# Tuning a minibinder against a bacterial transcriptional regulator

The target was a transcriptional regulator from Actinomycetes, or possibly one domain of it. Its binding site spanned helices and loops, mixing aromatic side chains with polar and positively charged ones.

Target sequence: MTEQRIRFRDLKHYETVEDLDELTGPAHGTVTLPVSVFWSGVTRTFDLDNPSHRAQVYSSVLTNGYGPQMREFVNRDRFIEDWSRLRLDQRIVDLWTSRHPVLAGIEREW

Starting 90-residue minibinder: SRKIRRLKRVYKRVFKDYLKKKNIKINLDDLMEEVEEILGPGLNAEEDANYFFNYAASFILAYSPKKDPQELYKKYEKEILEILASDDDD

In silico complex, binder last:
Amino acid sequence: MTEQRIRFRDLKHYETVEDLDELTGPAHGTVTLPVSVFWSGVTRTFDLDNPSHRAQVYSSVLTNGYGPQMREFVNRDRFIEDWSRLRLDQRIVDLWTSRHPVLAGIEREW
Amino acid sequence: SRKIRRLKRVYKRVFKDYLKKKNIKINLDDLMEEVEEILGPGLNAEEDANYFFNYAASFILAYSPKKDPQELYKKYEKEILEILASDDDD
Repeated sequence: MTEQRIRFRDLKHYETVEDLDELTGPAHGTVTLPVSVFWSGVTRTFDLDNPSHRAQVYSSVLTNGYGPQMREFVNRDRFIEDWSRLRLDQRIVDLWTSRHPVLAGIEREW
Repeated sequence: SRKIRRLKRVYKRVFKDYLKKKNIKINLDDLMEEVEEILGPGLNAEEDANYFFNYAASFILAYSPKKDPQELYKKYEKEILEILASDDDD
């Protein structure tokens, strides 16, 4: 075994859903994220009609959430629409594209 | 950008305080380097600060899935908000 440092991302567990149709979160309006998912900012309330806010919601949920939060906060169609520009750890990208072919076909900006 | 550098300094203090208070023995500079690898260059201050904080907190909590880091954010909240509201060039 090498003496190299362990990467923090190697300790982080990520998960996805079995089917994107499980993602039944709201497509519009405001949401308030739980502290377990979003820890920065004065407020955890976001406007899903603002593309920047929506991207922060989805990125935070995929990074820090699990199945229940994903099903509650992520809308399938809006998520697919945003996929190319979500800032995500490459291991999240690999996990979700390996499970969900519709995502694998989308060219990413990040 | 100047605003992003100021925010990173504040967040570094926040995480240093948290690591010390919880007696978590990880290298903060290494943590910040890994987060920056995810986020990439060329960032606007508010969104990038939020992404930065959330990823850094996420990695810290992978070592010790305890206390809500929001309590430490609130300790420095005023300073963070002043930087976000400033007209400093980017």

At the start, the binder's second helix faced the target's Arg7, Phe8 and Arg9. Its third helix supplied most of the interface, reaching the target's Lys12, Trp39, Thr63 and Arg87, while its fourth lay beside the target loop from Trp39 to Val42.

Every structure and binding effect described here was computed, not measured. Each step mutated the baseline, meaning the best design so far.

## Step 1: E37D+N50R+F53L

In the model, E37D+N50R+F53L appeared to leave the binder worse at binding. The binder's Glu37 had formed salt bridges with the target's Arg7 and Arg9, while its Asn50 and Phe53 had rested against the target's Ser40. The mutant could not be placed reliably, so no new contacts explained the loss, and the starting design remained the baseline.

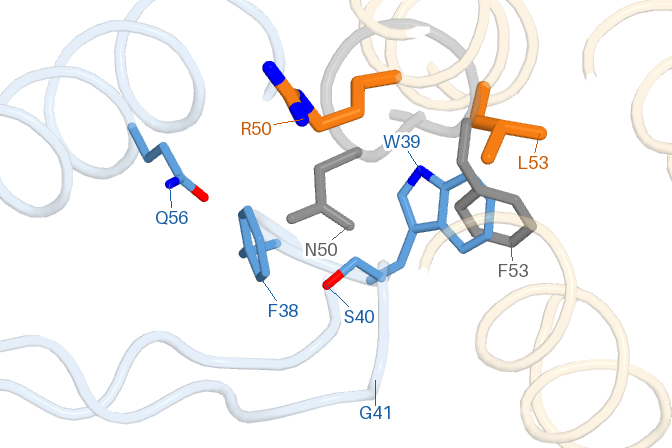
N50R and F53L near the target's Phe38, Ser40 and Gln56, with old side chains in gray, new ones in orange and target residues in blue. The close-ups each come from a single predicted structure, whose polar contacts are dashed; a bond that most other predictions lack is treated as absent in the text.

## Step 2: E47Q+N54D+K67F

With E47Q+N54D+K67F, predicted binding improved relative to the baseline. On the third helix, Asp54 kept the asparagine's hydrogen bond to the backbone of the target's Trp39 and added bonds to Ser40. A carboxylate may suit the hydrogen-bond donors of that loop, though N54D was not tested alone. The binder's Gln47 lost a bond to the target's Ser52, and binder loop position 67 made no lasting contact before or after. All three mutations were carried forward.

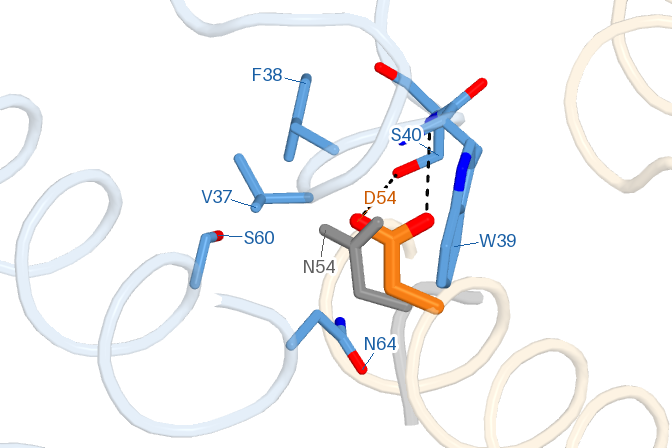
N54D beside the target's Phe38, Trp39, Ser40, Ser60 and Asn64.

## Step 3: F59I+L61M+Q70Y

After F59I+L61M+Q70Y, the predicted affinity was lower. The binder's smaller Ile59 no longer reached the target's Arg9, and its Tyr55 lost hold of the target's Thr63. Met61 stayed against the target's Trp39, and Tyr70, on the fourth helix, gained contacts with the target's Trp39 and Arg44. Those gains apparently could not offset the losses, and the set was dropped.

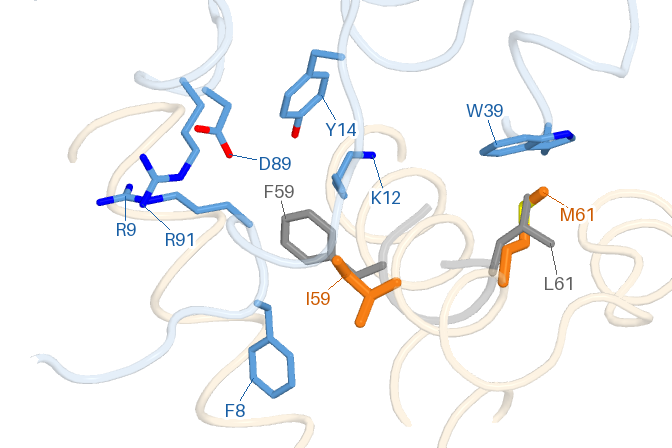
F59I and L61M with the target's Phe8, Arg9, Lys12 and Trp39.

## Step 4: N50D+F59L+Y73F

According to the structural model, N50D+F59L+Y73F sharply decreased binding. The binder's Asp50 lost the side-chain hydrogen bond to the target's Ser40, and its Phe73 no longer touched the target's Gly41. Leu59 kept the same partners as the phenylalanine. The blame could not be divided among the three, and none was kept.

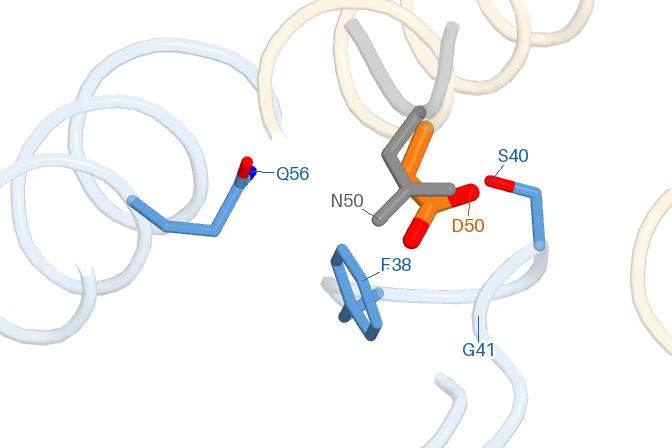
N50D near the target's Phe38, Ser40, Gly41 and Gln56.

## Step 5: L43P+Y51R

L43P+Y51R appeared to leave the modelled binder far worse at binding. Its Tyr51 had lain against the target's Gln56 and Arg87, and its loop residue Leu43 had grazed that same arginine. No dependable binding arrangement emerged for the mutant. Charge repulsion from Arg51 was a plausible cause, though proline might also have distorted the loop. The baseline stood.

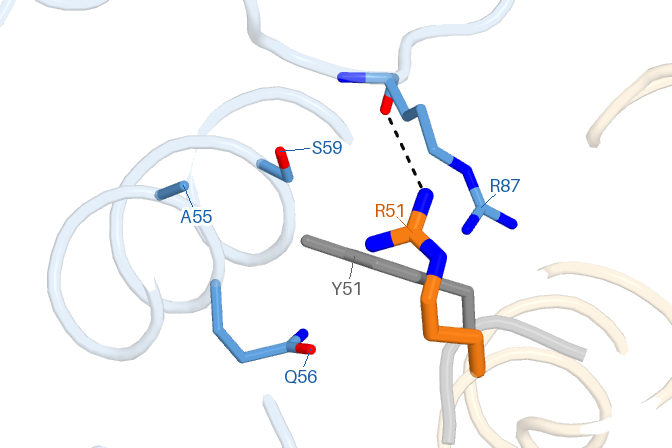
Y51R near the target's Gln56, Ser59 and Arg87.

## Step 6: E34M+E37F

For E34M+E37F, the prediction was much weaker binding than the baseline. These second-helix glutamates had paired with the target's Arg7 and Arg9, and Glu34 had also hydrogen-bonded to the target backbone at Phe8 and Arg9. The mutant's position on the target was uncertain, but hydrophobic side chains would be poor substitutes for such charged partners. The pair was discarded.

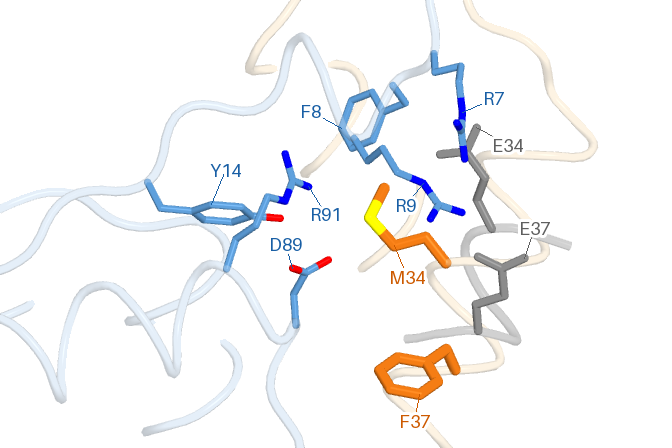
E34M and E37F facing the target's Arg7, Phe8 and Arg9.

## Step 7: E37D+L61I+L84M

After E37D+L61I+L84M, the computed affinity was lower. The binder's shorter Asp37 held the target's Arg9 but lost Arg7. Its Ile61 still met the target's Trp39, and position 84 stayed out of steady contact. Elsewhere, the binder's Ser58 lost hydrogen bonds to the target's Lys12 and Asn64. None of the mutations was retained.

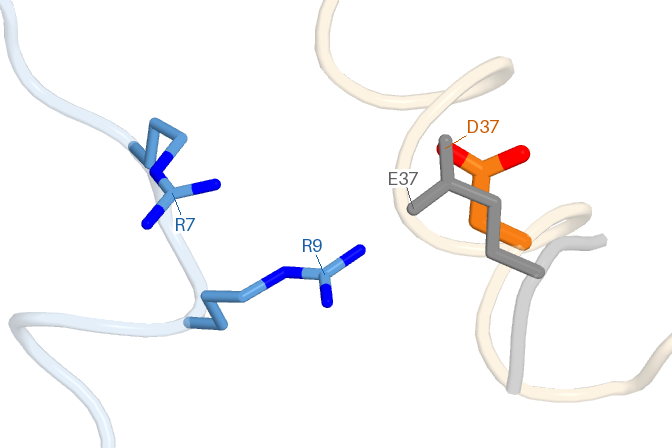
E37D beside the target's Arg7 and Arg9.

## Step 8: L61I

The structural model indicated that L61I alone decreased binding. Leucine and isoleucine at this third-helix position both sat against the target's Trp39, so the contacts did not explain the result. Isoleucine branches closer to the backbone, which might suit the helix less well. Leu61 stayed, and its replacement could have contributed to the loss in step 7.

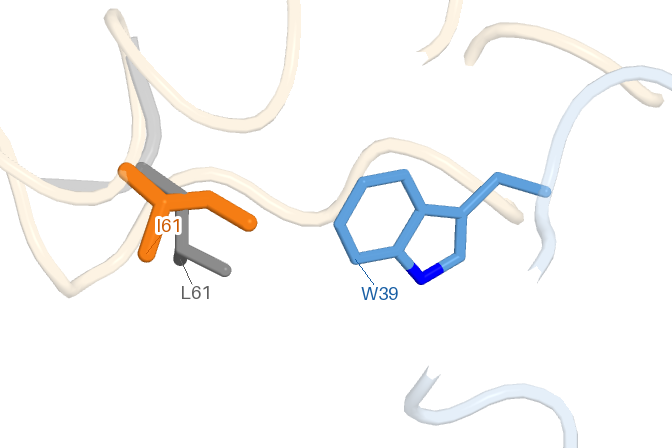
L61I against the target's Trp39.

## Step 9: E37M+Y73R

In the model, E37M+Y73R seemed to make a poorer binder. Neutral Met37 gave up the salt bridges to the target's Arg7 and Arg9. On the fourth helix, Arg73 hydrogen-bonded to the target backbone from Trp39 to Gly41 but covered less of that loop than tyrosine had. The new bonds apparently did not repay the lost charge pairing and packing, so the baseline held.

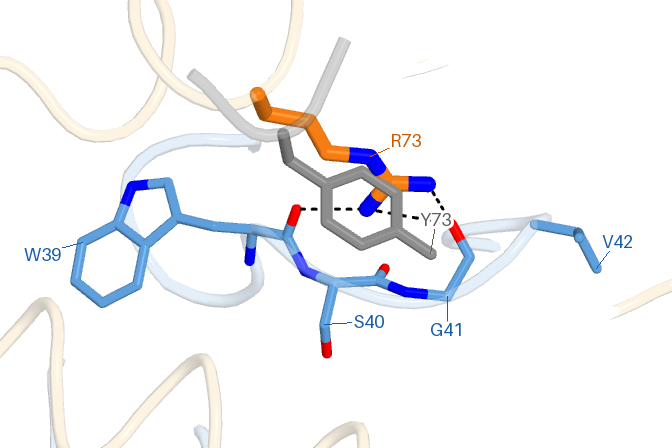
Y73R along the target's Trp39, Ser40, Gly41 and Val42.

## Step 10: Q47E

With Q47E, predicted binding improved over the baseline. The restored glutamate on the third helix only brushed the target's Ser52, while the backbone of the binder's Glu34 regained a hydrogen bond to the target's Arg9. A negative charge may have suited this arginine-rich site. The reversal also suggested that the gain in step 2 had come from N54D, K67F or both. Glu47 joined them in the new baseline.

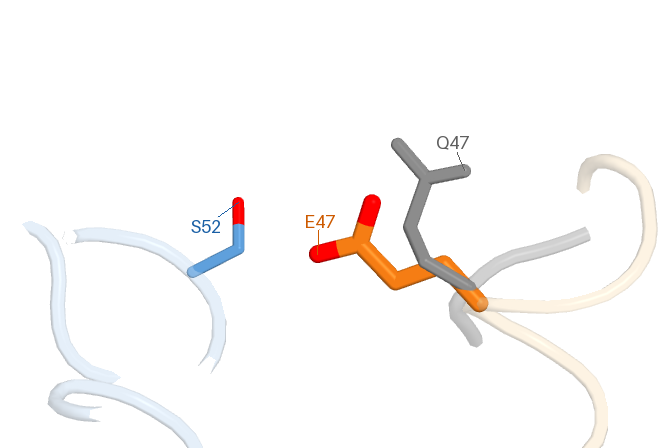
Q47E next to the target's Ser52.

## Step 11: F59L

After F59L, the expected affinity was far lower. The binder's Phe59 had spanned the target's Phe8, Arg9 and Lys12, whereas leucine missed Lys12. The binder's Glu34 also lost its salt bridge to the target's Arg9. The phenyl ring probably fitted this patch more closely, which could also account for much of the loss in step 4. Phe59 was retained.

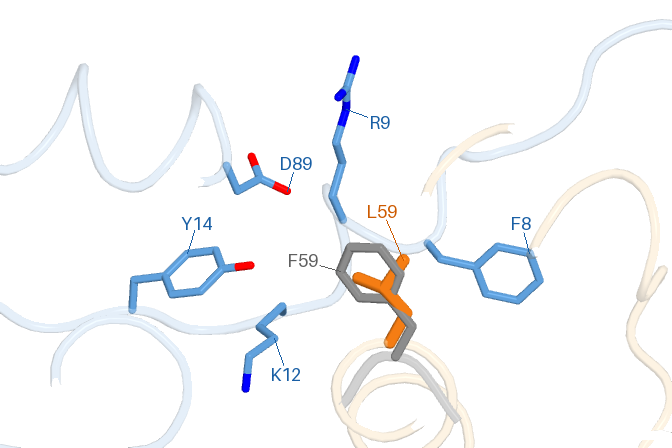
F59L among the target's Phe8, Arg9 and Lys12.

## Step 12: I26T+N27S+D30E

According to the model, I26T+N27S+D30E greatly decreased binding. In the binder loop before the second helix, Ile26 had leaned on the target's Phe8, with Asn27 just in reach. The binder's Asp30 had paired with the target's Arg5. Polar threonine may have been a poorer neighbor for an aromatic ring, but the mutant complex was too uncertain to tell. The set was rejected.

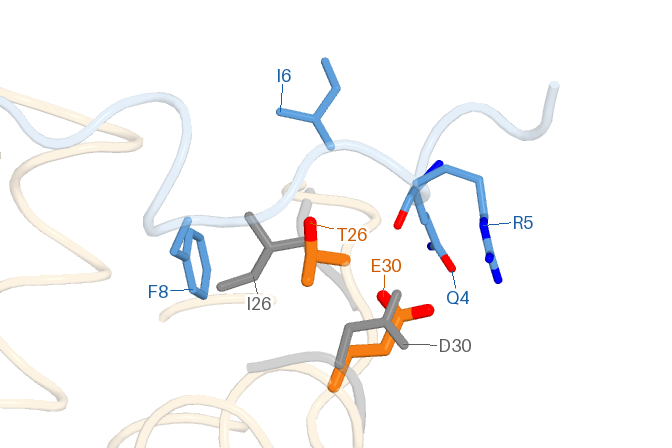
D30E and I26T near the target's Arg5 and Phe8.

## Step 13: F59W+Y73Q

F59W+Y73Q appeared in the model to leave binding far worse. The binder's Trp59 kept the phenylalanine's partners, while its Gln73 retained a bond to the backbone of the target's Gly41 but lost packing against Trp39 and Gly41. Tryptophan may have been too bulky, or the ring at position 73 may have been missed. Neither mutation was kept.

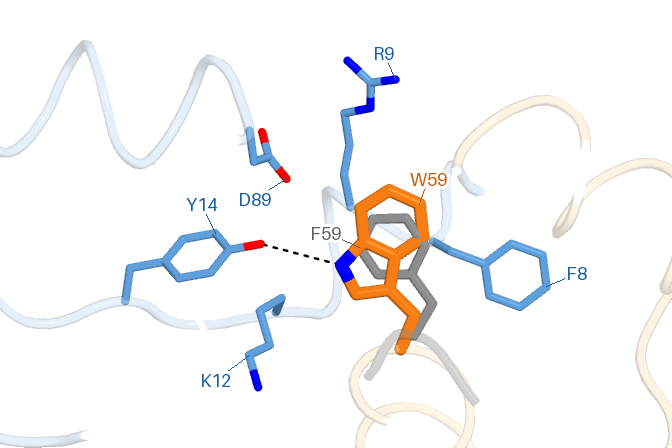
F59W among the target's Phe8, Arg9 and Lys12.

## Step 14: N50Y+Y51Q

For N50Y+Y51Q, computed binding weakened relative to the baseline. The binder's Tyr50 spread over the target's Phe38, Ser40 and Gly41, but Gln51 only skimmed the target's Gln56 and Arg87, where tyrosine had packed. The binder's Ile26 and Leu31 also came away from the target's Phe8. Moving the aromatic ring one position along seemed a poor trade, and the baseline stood.

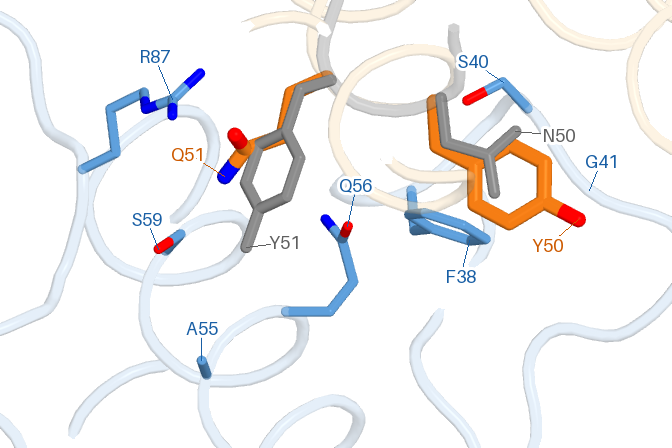
N50Y and Y51Q with the target's Phe38, Ser40, Gln56 and Arg87.

## Step 15: Y55M+A62Q

After Y55M+A62Q, the predicted affinity was much lower. The binder's Tyr55 had hydrogen-bonded to the target's Thr63 and to its backbone at Arg87 and Asp89. Methionine, lacking the hydroxyl, made only glancing contacts. The binder's Gln62 met the target's Leu11 and Lys12 as alanine had, so Y55M was the likelier cause, though it was not isolated. Both were dropped.

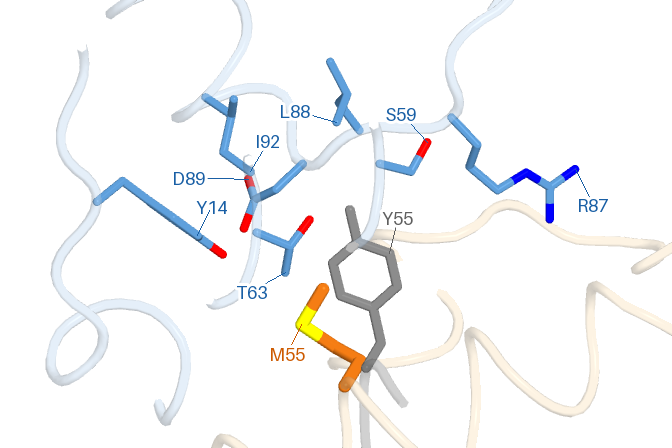
Y55M near the target's Tyr14, Thr63, Arg87 and Asp89.

## Step 16: F53L+L81I

The structural model showed F53L+L81I strongly decreasing binding. The binder's Leu53 still touched the target's Ser40, and its Ile81 sat more fully against the target's Val42 than leucine had. Other binder residues lost packing against the target's Trp39, Ser40 and Arg87, but the contacts offered no clear reason for so large a fall. The baseline was unchanged.

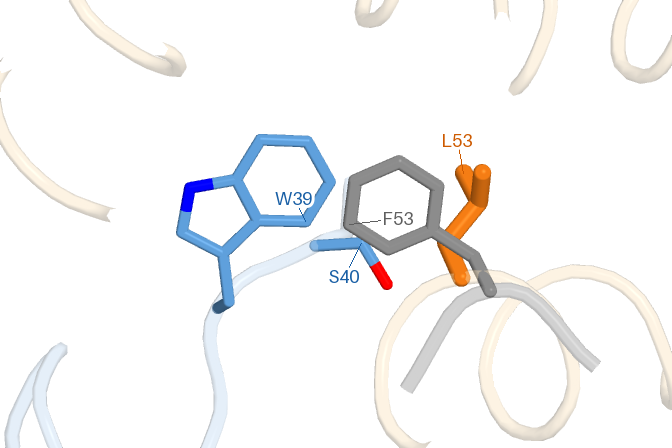
F53L beside the target's Trp39 and Ser40.

## Step 17: Y51F

In the model, Y51F appeared to leave the binder worse at binding. Without its hydroxyl, the ring stayed against the target's Gln56 but met Ser59 instead of Arg87. Tyrosine's polar tip may have helped seat the ring beside that arginine, so Tyr51 remained.

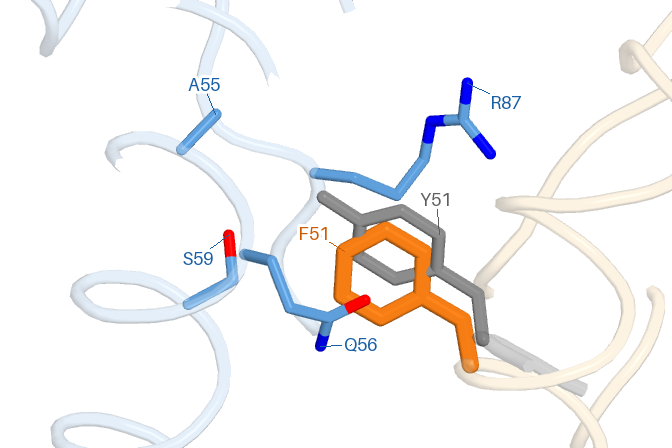
Y51F beside the target's Gln56, Ser59 and Arg87.

## Step 18: Y51R

With Y51R alone, predicted binding weakened greatly relative to the baseline. Packing against the target's Gln56 and Arg87 gave way to a positive charge close to Arg87. Repulsion on top of lost packing would explain why arginine fared worse than phenylalanine, and it fitted step 5 as well. The mutation was discarded.

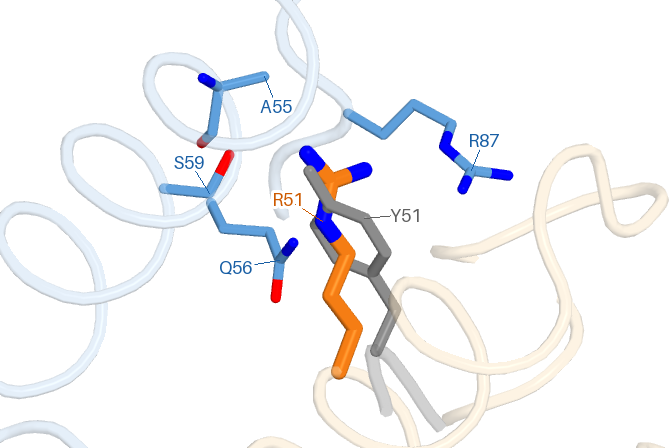
Y51R with the target's Ala55, Gln56, Ser59 and Arg87.

## Step 19: R13K+D48Y

After R13K+D48Y, the predicted affinity was far higher. The mutated residues' own contacts did not explain this. Position 13, on the first helix, had no stable target partner either way, and Tyr48, on the third, gave up a salt bridge to the target's Arg87 without replacing it.

Nearby, however, the binder's Glu46 and Glu47 gained hydrogen bonds to the target's Thr43 and Ser52, respectively, and its Asn50 met the target's Val42. That end of the helix may have settled differently. Neither mutation could be credited alone, and both were kept.

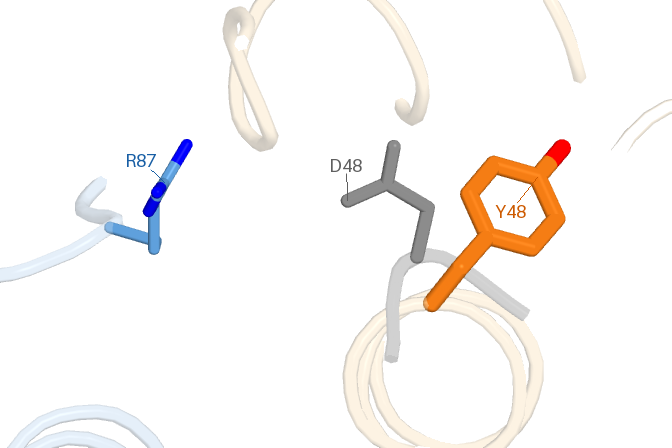
D48Y near the target's Arg87.

## The resulting design

The best design came from step 19. It carried R13K+D48Y+N54D+K67F and was predicted to bind far better than the start, with a confidently modelled interface.

Final sequence: SRKIRRLKRVYKKVFKDYLKKKNIKINLDDLMEEVEEILGPGLNAEEYANYFFDYAASFILAYSPKFDPQELYKKYEKEILEILASDDDD

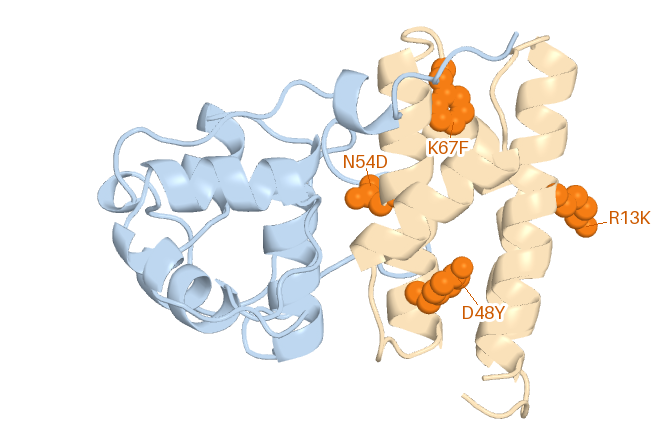
The final complex, with the target in pale blue, the binder in pale orange and side chains that differ from the start as orange spheres.

## What this target wants from a binder

The predictions favored a third helix with closely fitted aromatic and hydrophobic side chains. Single mutations gave the clearest evidence, supporting the binder's Phe59 against the target's Phe8, Arg9 and Lys12, its Tyr51 against the target's Gln56 and Arg87, and its Leu61 against the target's Trp39. They also favored glutamate over glutamine at binder position 47.

Combined mutations gave less direct support to the binder's Glu34 and Glu37 opposite the target's Arg7 and Arg9, its Tyr55 bonding to the target's Thr63, and its Asp54 and Tyr73 along the target's Trp39 loop. The binder's Lys13 and Tyr48 were favored as a pair, for reasons that remained unclear.

The predictions argued against a positive charge at binder position 51, against removing the second helix's glutamates that faced the target's arginines, and against treating similar side chains as interchangeable. Even Y51F and L61I weakened modelled binding, and no design that replaced Phe59, whether with a smaller or a larger residue, matched its baseline.